Side-chain replacements in a nanobody against an ABM domain-containing protein

An arginine, with its long flexible arm and positively charged tip, stands out on the surface of this ABM domain-containing protein. Around it lies a mostly helical patch of small alanines, polar glutamines and other charged residues. The binder was a 118-residue nanobody, whose three variable loops are called CDR1, CDR2 and CDR3.

Target sequence: MIANTPAPPYYAVIFSSLRTDGDHGYGEAAARMLELAREQPGFLGVESAQEDGLGITVSYWRSEADILAWKQQAEHRAVREQGRATWYSAFQTRVCKVERAYAFQGQ

Starting nanobody: QVQLVESGGGLVQAGGSLRLSCVVSGSIGSSYAMGWYRQAPGKQRELVAAIDSRDSTYYVDSVKGRFTISKDNAKKTVYLQMNSLKPEDTADYFCNLDDSSNGTGDVWGQGTQVTVSS

All structures and binding effects described here came from computation rather than measurement. Residues are numbered sequentially along each chain, not by an antibody scheme. Each design was built on and compared with the best so far, called the working design. The starting nanobody had no reliably predicted position on the target.

The predicted outcome of R54->Y for engagement of the target was essentially no change. This CDR2 replacement exchanged a positive charge for an aromatic ring, but neither version settled into a dependable pose, so there were no contacts to interpret. R54 stayed.

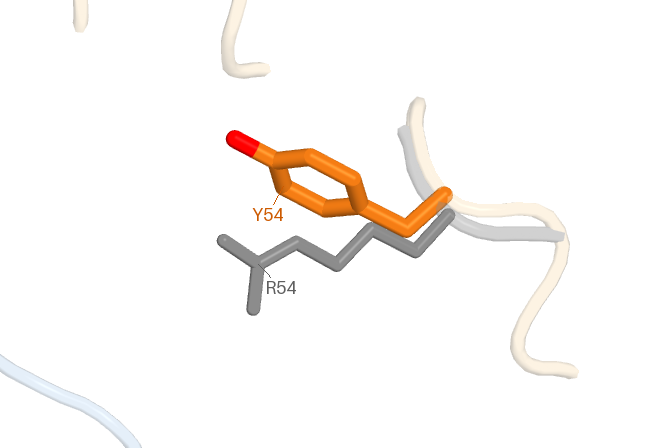
R54->Y, with the old binder overlaid on the new pose and no target residue near enough to draw; close-ups show old side chains in gray, new ones in orange and target residues in blue. These views use one predicted model apiece and draw its polar contacts as dashes; some don't hold up in repeat predictions, and the text doesn't count them.

With A33->S, the binder was predicted to improve on the working design. A credible pose emerged, in which this CDR1 serine lay against the target's Q72 and R77 and hydrogen-bonded to R77 through both backbone and side chain. The added hydroxyl probably helped locate the loop beside the arginine. This became the working design.

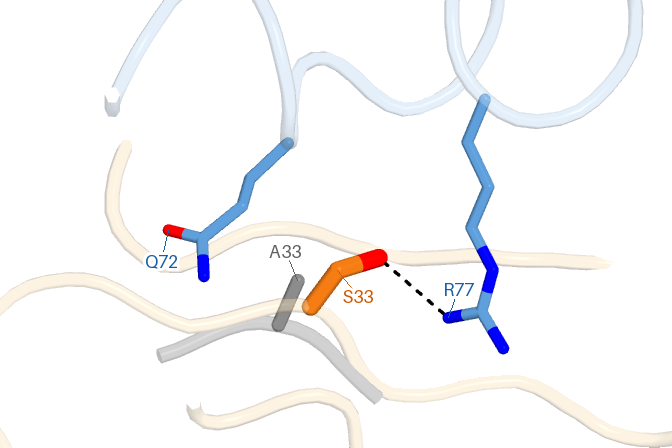
A33->S beside target Q72 and R77.

S101->Y was flagged as a possible affinity loss in the prediction. The CDR3 serine had only grazed the target's L68. A tyrosine might in principle cover such a hydrophobic neighbor, but the pose became uncertain, perhaps because the loop could not accommodate the ring. S101 was retained.

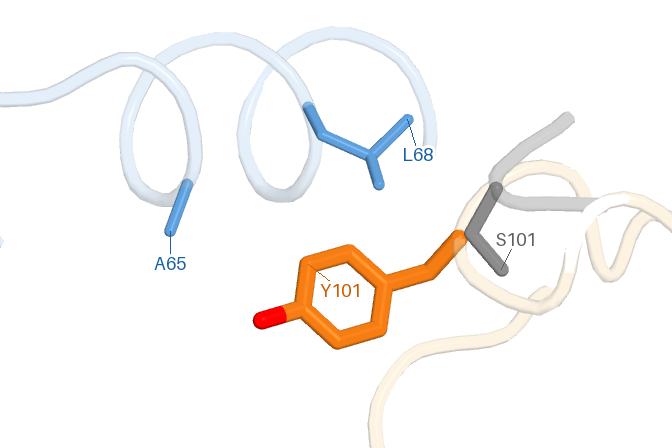
S101->Y with target A65 and L68.

G35->W was modelled as a strongly affinity-reducing change. The glycine, at the end of CDR1, had just reached the target's R77, and with tryptophan no reliable pose remained. The largest side chain probably took up room needed for the surfaces to meet, and the glycine stayed.

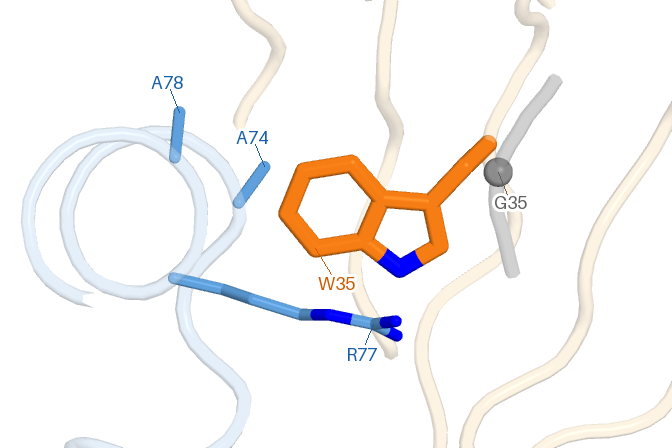
G35->W with target A74, R77 and A78.

Bearing A50->P + S56->N, the binder was predicted to hold the target more strongly. In CDR2, P50 rested on the target's A74 as alanine had, while N56 only brushed Q73 and A74, where serine had packed against Q73. Framework residue L47 gained contact with target E81, and the binder's R54 lost its salt bridge to D66 and its packing on A69. The gain may have reflected a small shift in seating, and neither replacement could be credited alone. Both were carried forward.

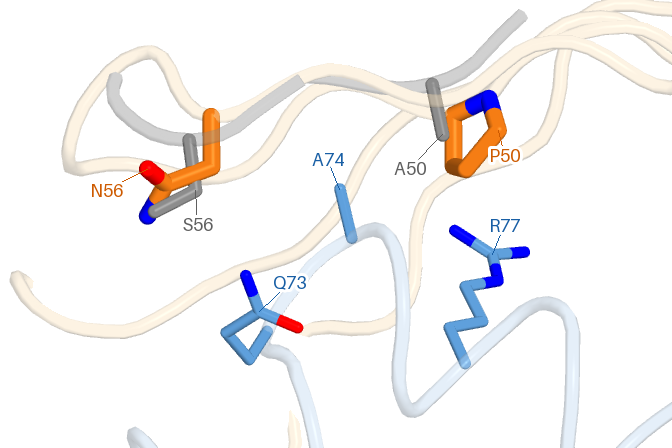
A50->P + S56->N with target Q73, A74 and R77.

The computed outcome of D52->P was a large loss. The CDR2 aspartate had leaned on the target's Q73 and accepted a hydrogen bond from the backbone of A74. Proline has no side-chain acceptor and also constrains the loop, either of which could explain why the pose was no longer dependable. D52 stayed.

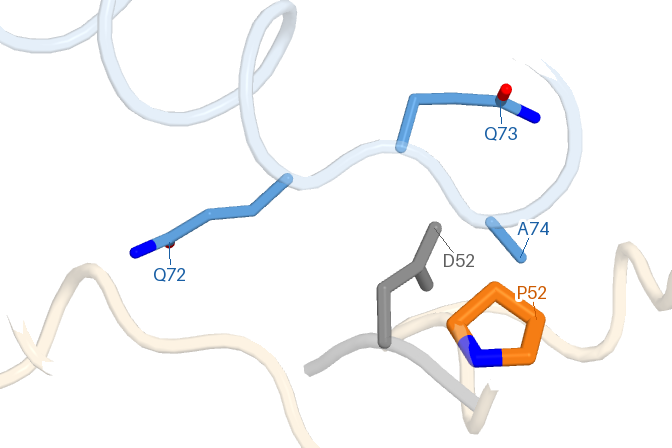
D52->P laid onto the earlier pose, with target Q72, Q73 and A74.

M34->L left the binder about level with the working design in the prediction. The CDR1 methionine had scarcely met the target's R77, leucine made no lasting contact, and the binder's L47 lost its contact with E81. This position usually faces a nanobody's core, where similar hydrophobic residues can often stand in for each other. M34 was kept.

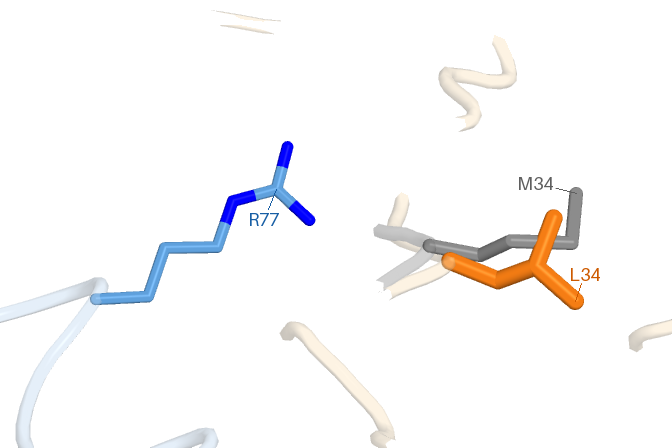
M34->L near target R77.

For S33->H, the computation pointed to a loss of affinity. Histidine still packed against the target's Q72 and R77 but lacked the serine's hydrogen bond to R77. The binder's D98 and D106 gained salt bridges to R77, while N96 lost its hydrogen bond to that arginine, and S31 and the Y32 backbone lost theirs to Q72. The new charge pairs apparently did not make up for the disturbed hydrogen bonds, and serine remained.

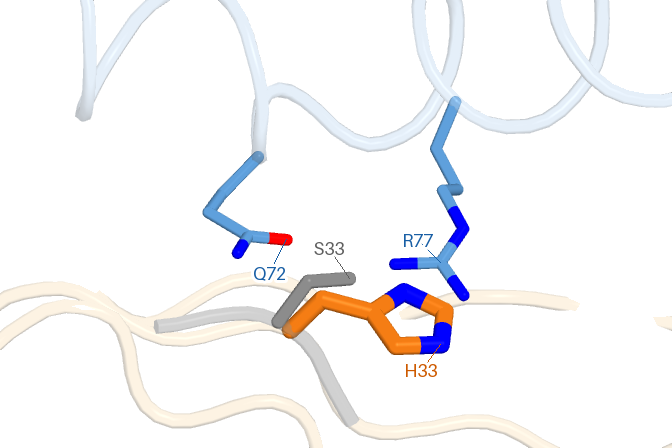
S33->H with target Q72 and R77.

The Y58->D variant was predicted to reduce affinity sharply. This CDR2 tyrosine had spread across the target's A74, E75 and A78, and without it the pose was unresolved. Aspartate offered little surface to cover the alanines and would have brought a negative charge near E75, both plausible penalties. Y58 stayed.

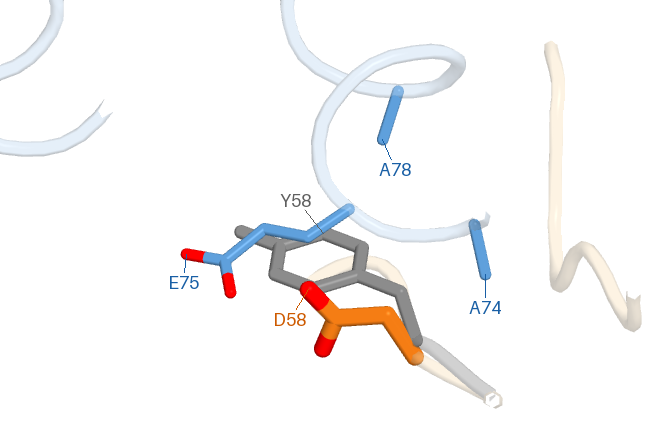
Y58->D laid onto the earlier pose, with target A74, E75 and A78.

Carrying M34->S + D52->E, the binder was expected to bind far less strongly. No trustworthy pose was found. Glutamate kept the charge of D52, but its extra length may have misplaced the hydrogen bond to the target's A74 backbone. Serine at 34 may equally have left a gap in the nanobody's core. The effects could not be separated, and both replacements were dropped.

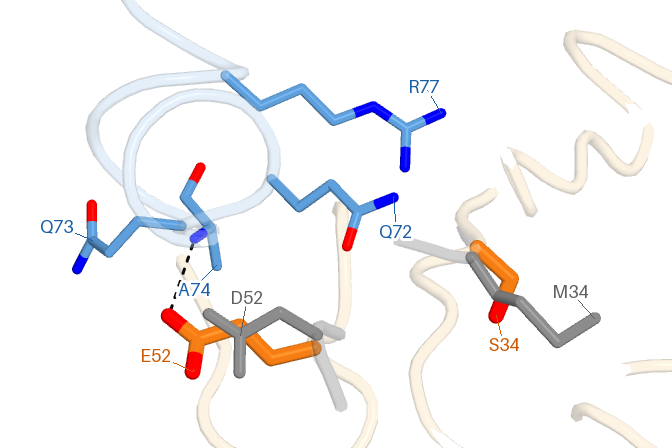
M34->S + D52->E with target Q72, Q73, A74 and R77.

The modelled outcome of S33->Q was a loss. Like serine, glutamine packed against the target's Q72 and R77 and hydrogen-bonded to R77. Farther away, however, the binder's L47 lost contact with E81 and Y58 with A74. The longer polar side chain may have nudged the rest of the interface out of place, so serine was kept.

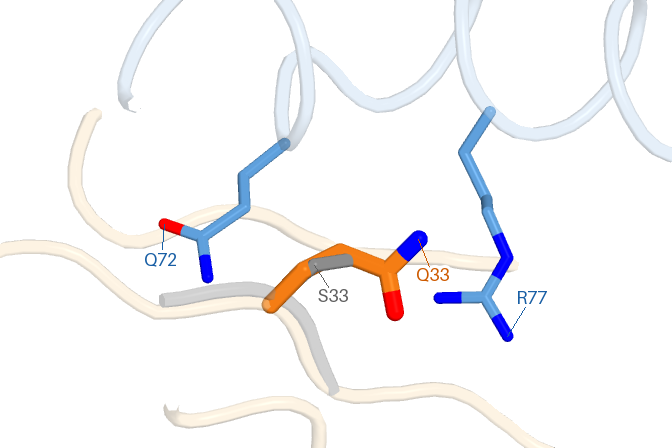
S33->Q with target Q72 and R77.

Y32->R + R54->L was a predicted step back from the working design. In CDR1, the Y32 backbone had hydrogen-bonded to the target's Q72, which R32 merely skimmed. In CDR2, R54 had rested on target P41, while L54 found no regular partner. The binder also lost the hydrogen bonds from S31 and the D98 backbone to Q72, and the packing of S33 on R77. A loosened hold on Q72 was a likely cause, though neither replacement could be singled out. Neither was kept.

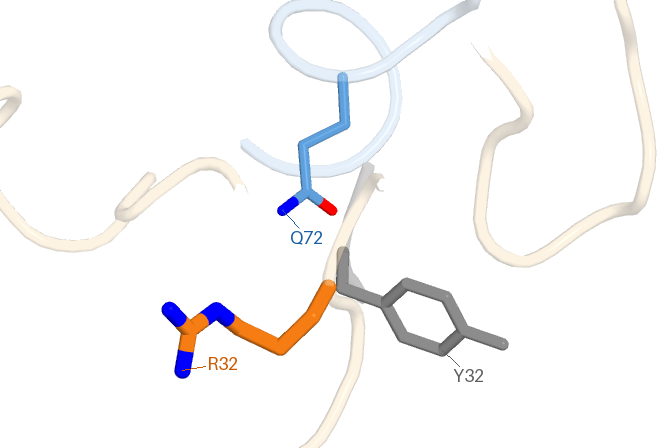
Y32->R, one replacement of the pair, beside target Q72.

D52->R raised a flag for a large predicted affinity loss. The aspartate's packing on the target's Q73 and hydrogen bond to the A74 backbone gave way to an uncertain pose. Arginine is long, positive and unable to accept that bond with its side chain. Together with the proline and glutamate designs, this suggested that a short acceptor suited position 52, and D52 remained.

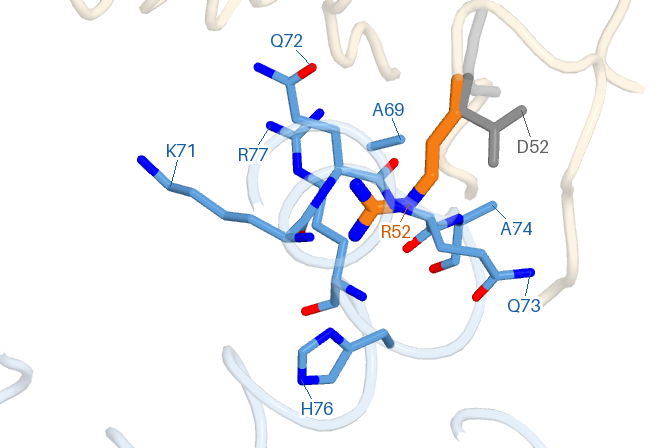
D52->R laid onto the earlier pose, with target residues including K71, Q72, Q73, A74 and R77.

In the modelled complex, S100->G was an affinity-enhancing change. The CDR3 serine had hydrogen-bonded to the target's K71, whereas glycine only lightly met L68 and Q72. The contacts did not explain the gain, although glycine may have let the loop adopt a more comfortable shape. G100 entered the working design.

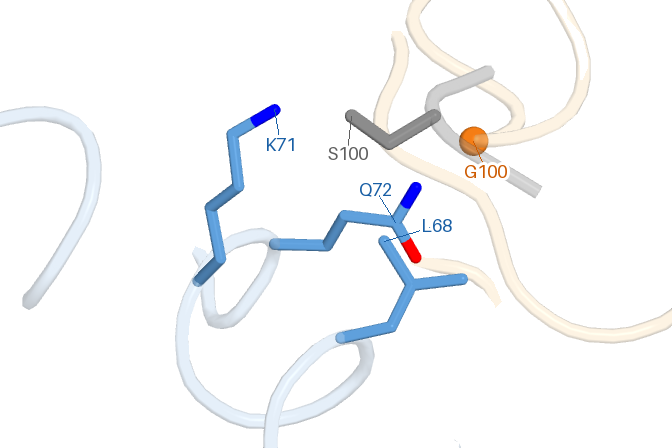
S100->G with target L68, K71 and Q72.

With N102->Y in place, the binder was predicted to bind less strongly. The CDR3 asparagine had made no persistent contact, while tyrosine reached the target's L68 and the binder's D98 gained packing on Q72. However, S31 and the Y32 backbone lost their hydrogen bonds to Q72. The added surface seemed a poor trade for those bonds, and N102 stayed.

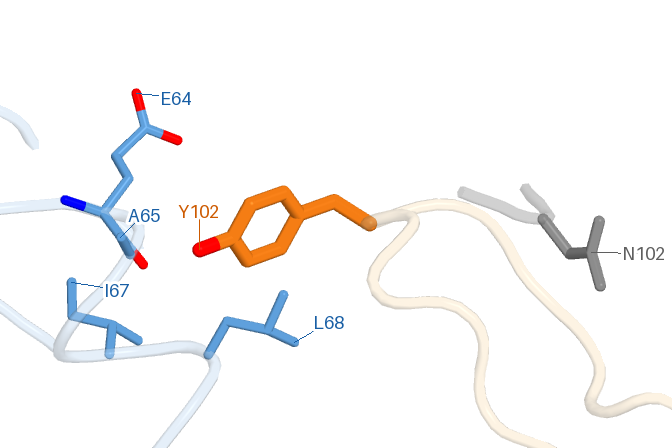
N102->Y, with the old binder overlaid on the new pose, near target E64, A65, I67 and L68.

The computed effect of S31->G on engagement was a loss. Removing this CDR1 hydroxyl reduced a hydrogen bond with the target's Q72 to a faint contact. The neighboring Y32 backbone lost its bond to Q72 too, although R54 regained packing on target P41. The serine probably helped hold this stretch of loop in place, and it was retained.

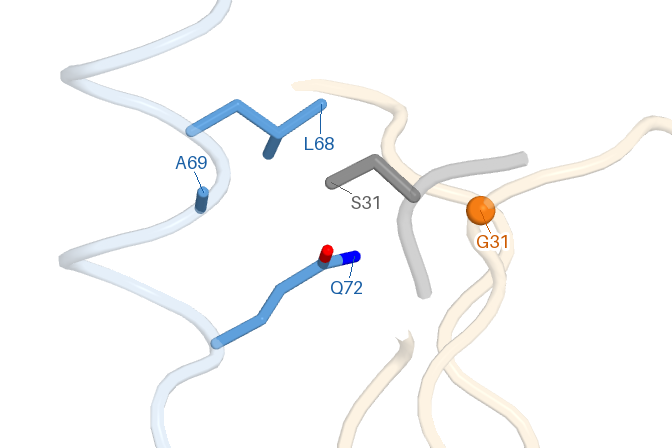
S31->G with target L68, A69 and Q72.

S33->L + N96->G was predicted to advance on the working design. Both S33 and the CDR3 residue N96 gave up hydrogen bonds to the target's R77, and G96 made no lasting contact. Leucine, however, packed against A74 as well as Q72 and R77. The binder's D52 gained packing on A74, while Y58 lost it and framework residue Y37 lost a hydrogen bond to E81. Leucine may have filled the space better, with glycine giving the arginine room, but their shares were unknown. Both were carried forward.

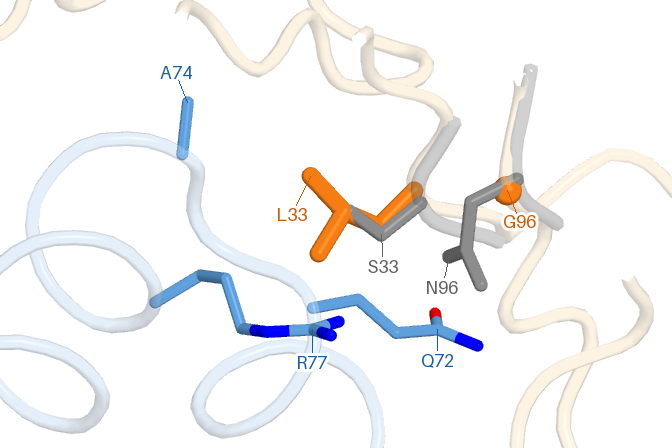
S33->L + N96->G with target Q72, A74 and R77.

For L33->S + N102->Y, the prediction indicated an affinity loss. Serine packed only on the target's Q72, giving up A74 and R77, and Y102, like the asparagine before it, had no steady partner. The binder's Y37 and L47 lost packing on R77, although Y37 regained its hydrogen bond to E81, and D52 shifted its packing from A74 to Q73. This was consistent with a useful role for leucine, but N102->Y had already been unfavorable alone, so the cause remained ambiguous. Neither replacement was kept.

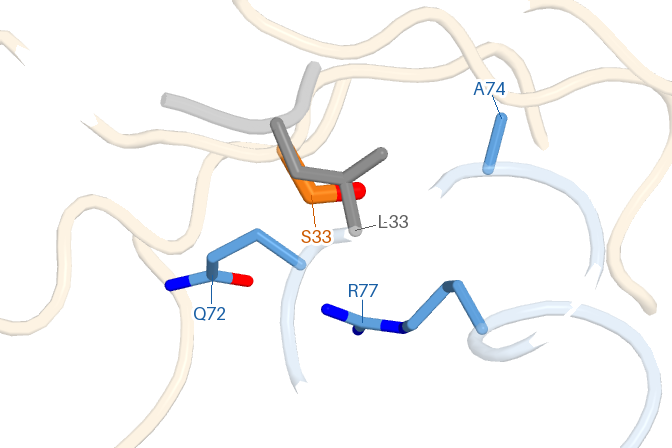
L33->S, one replacement of the pair, with target Q72, A74 and R77.

The best design overall carried A33->L + A50->P + S56->N + N96->G + S100->G. It was predicted to bind far better than the start, with moderate confidence in its interface.

Final nanobody: QVQLVESGGGLVQAGGSLRLSCVVSGSIGSSYLMGWYRQAPGKQRELVAPIDSRDNTYYVDSVKGRFTISKDNAKKTVYLQMNSLKPEDTADYFCGLDDGSNGTGDVWGQGTQVTVSS

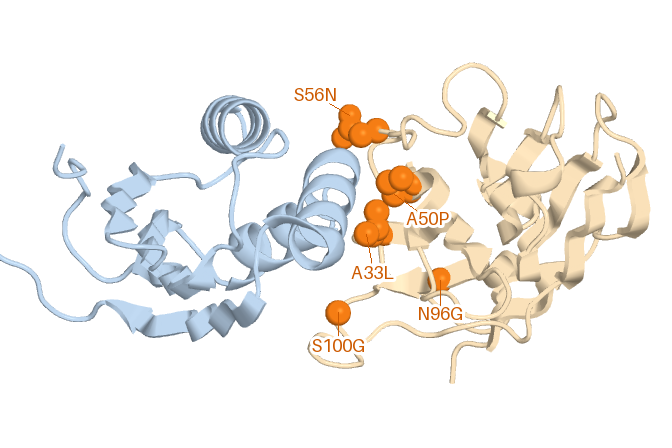
The whole final complex, with the target in pale blue, the binder in pale orange and side chains that differ from the start as orange spheres.

The predictions favored a binder that surrounded the target's R77 with both packing and polar partners. L33, Y37 and L47 lay against it, Y37 added a hydrogen bond, and D106 supplied a salt bridge. The target's Q72 called for hydrogen bonds, from the S31 side chain and the backbones of Y32 and D98, while the D98 carboxylate paired with target K71. Around the target's A74, the favored binder residues were a short acceptor at 52 for the backbone and nonpolar side chains at 33 and 50. An aromatic ring at 58 covered target E75 and A78, and L47 reached A78 and E81.

The predictions also favored glycine at binder position 100 and, alongside L33, at 96. They argued against bulky aromatics at 35, 101 and 102, histidine or glutamine at 33, a negative charge in place of Y58, and giving up D52. Above all, they discouraged buying new contacts at the cost of the hydrogen bonds between CDR1 and the target's Q72.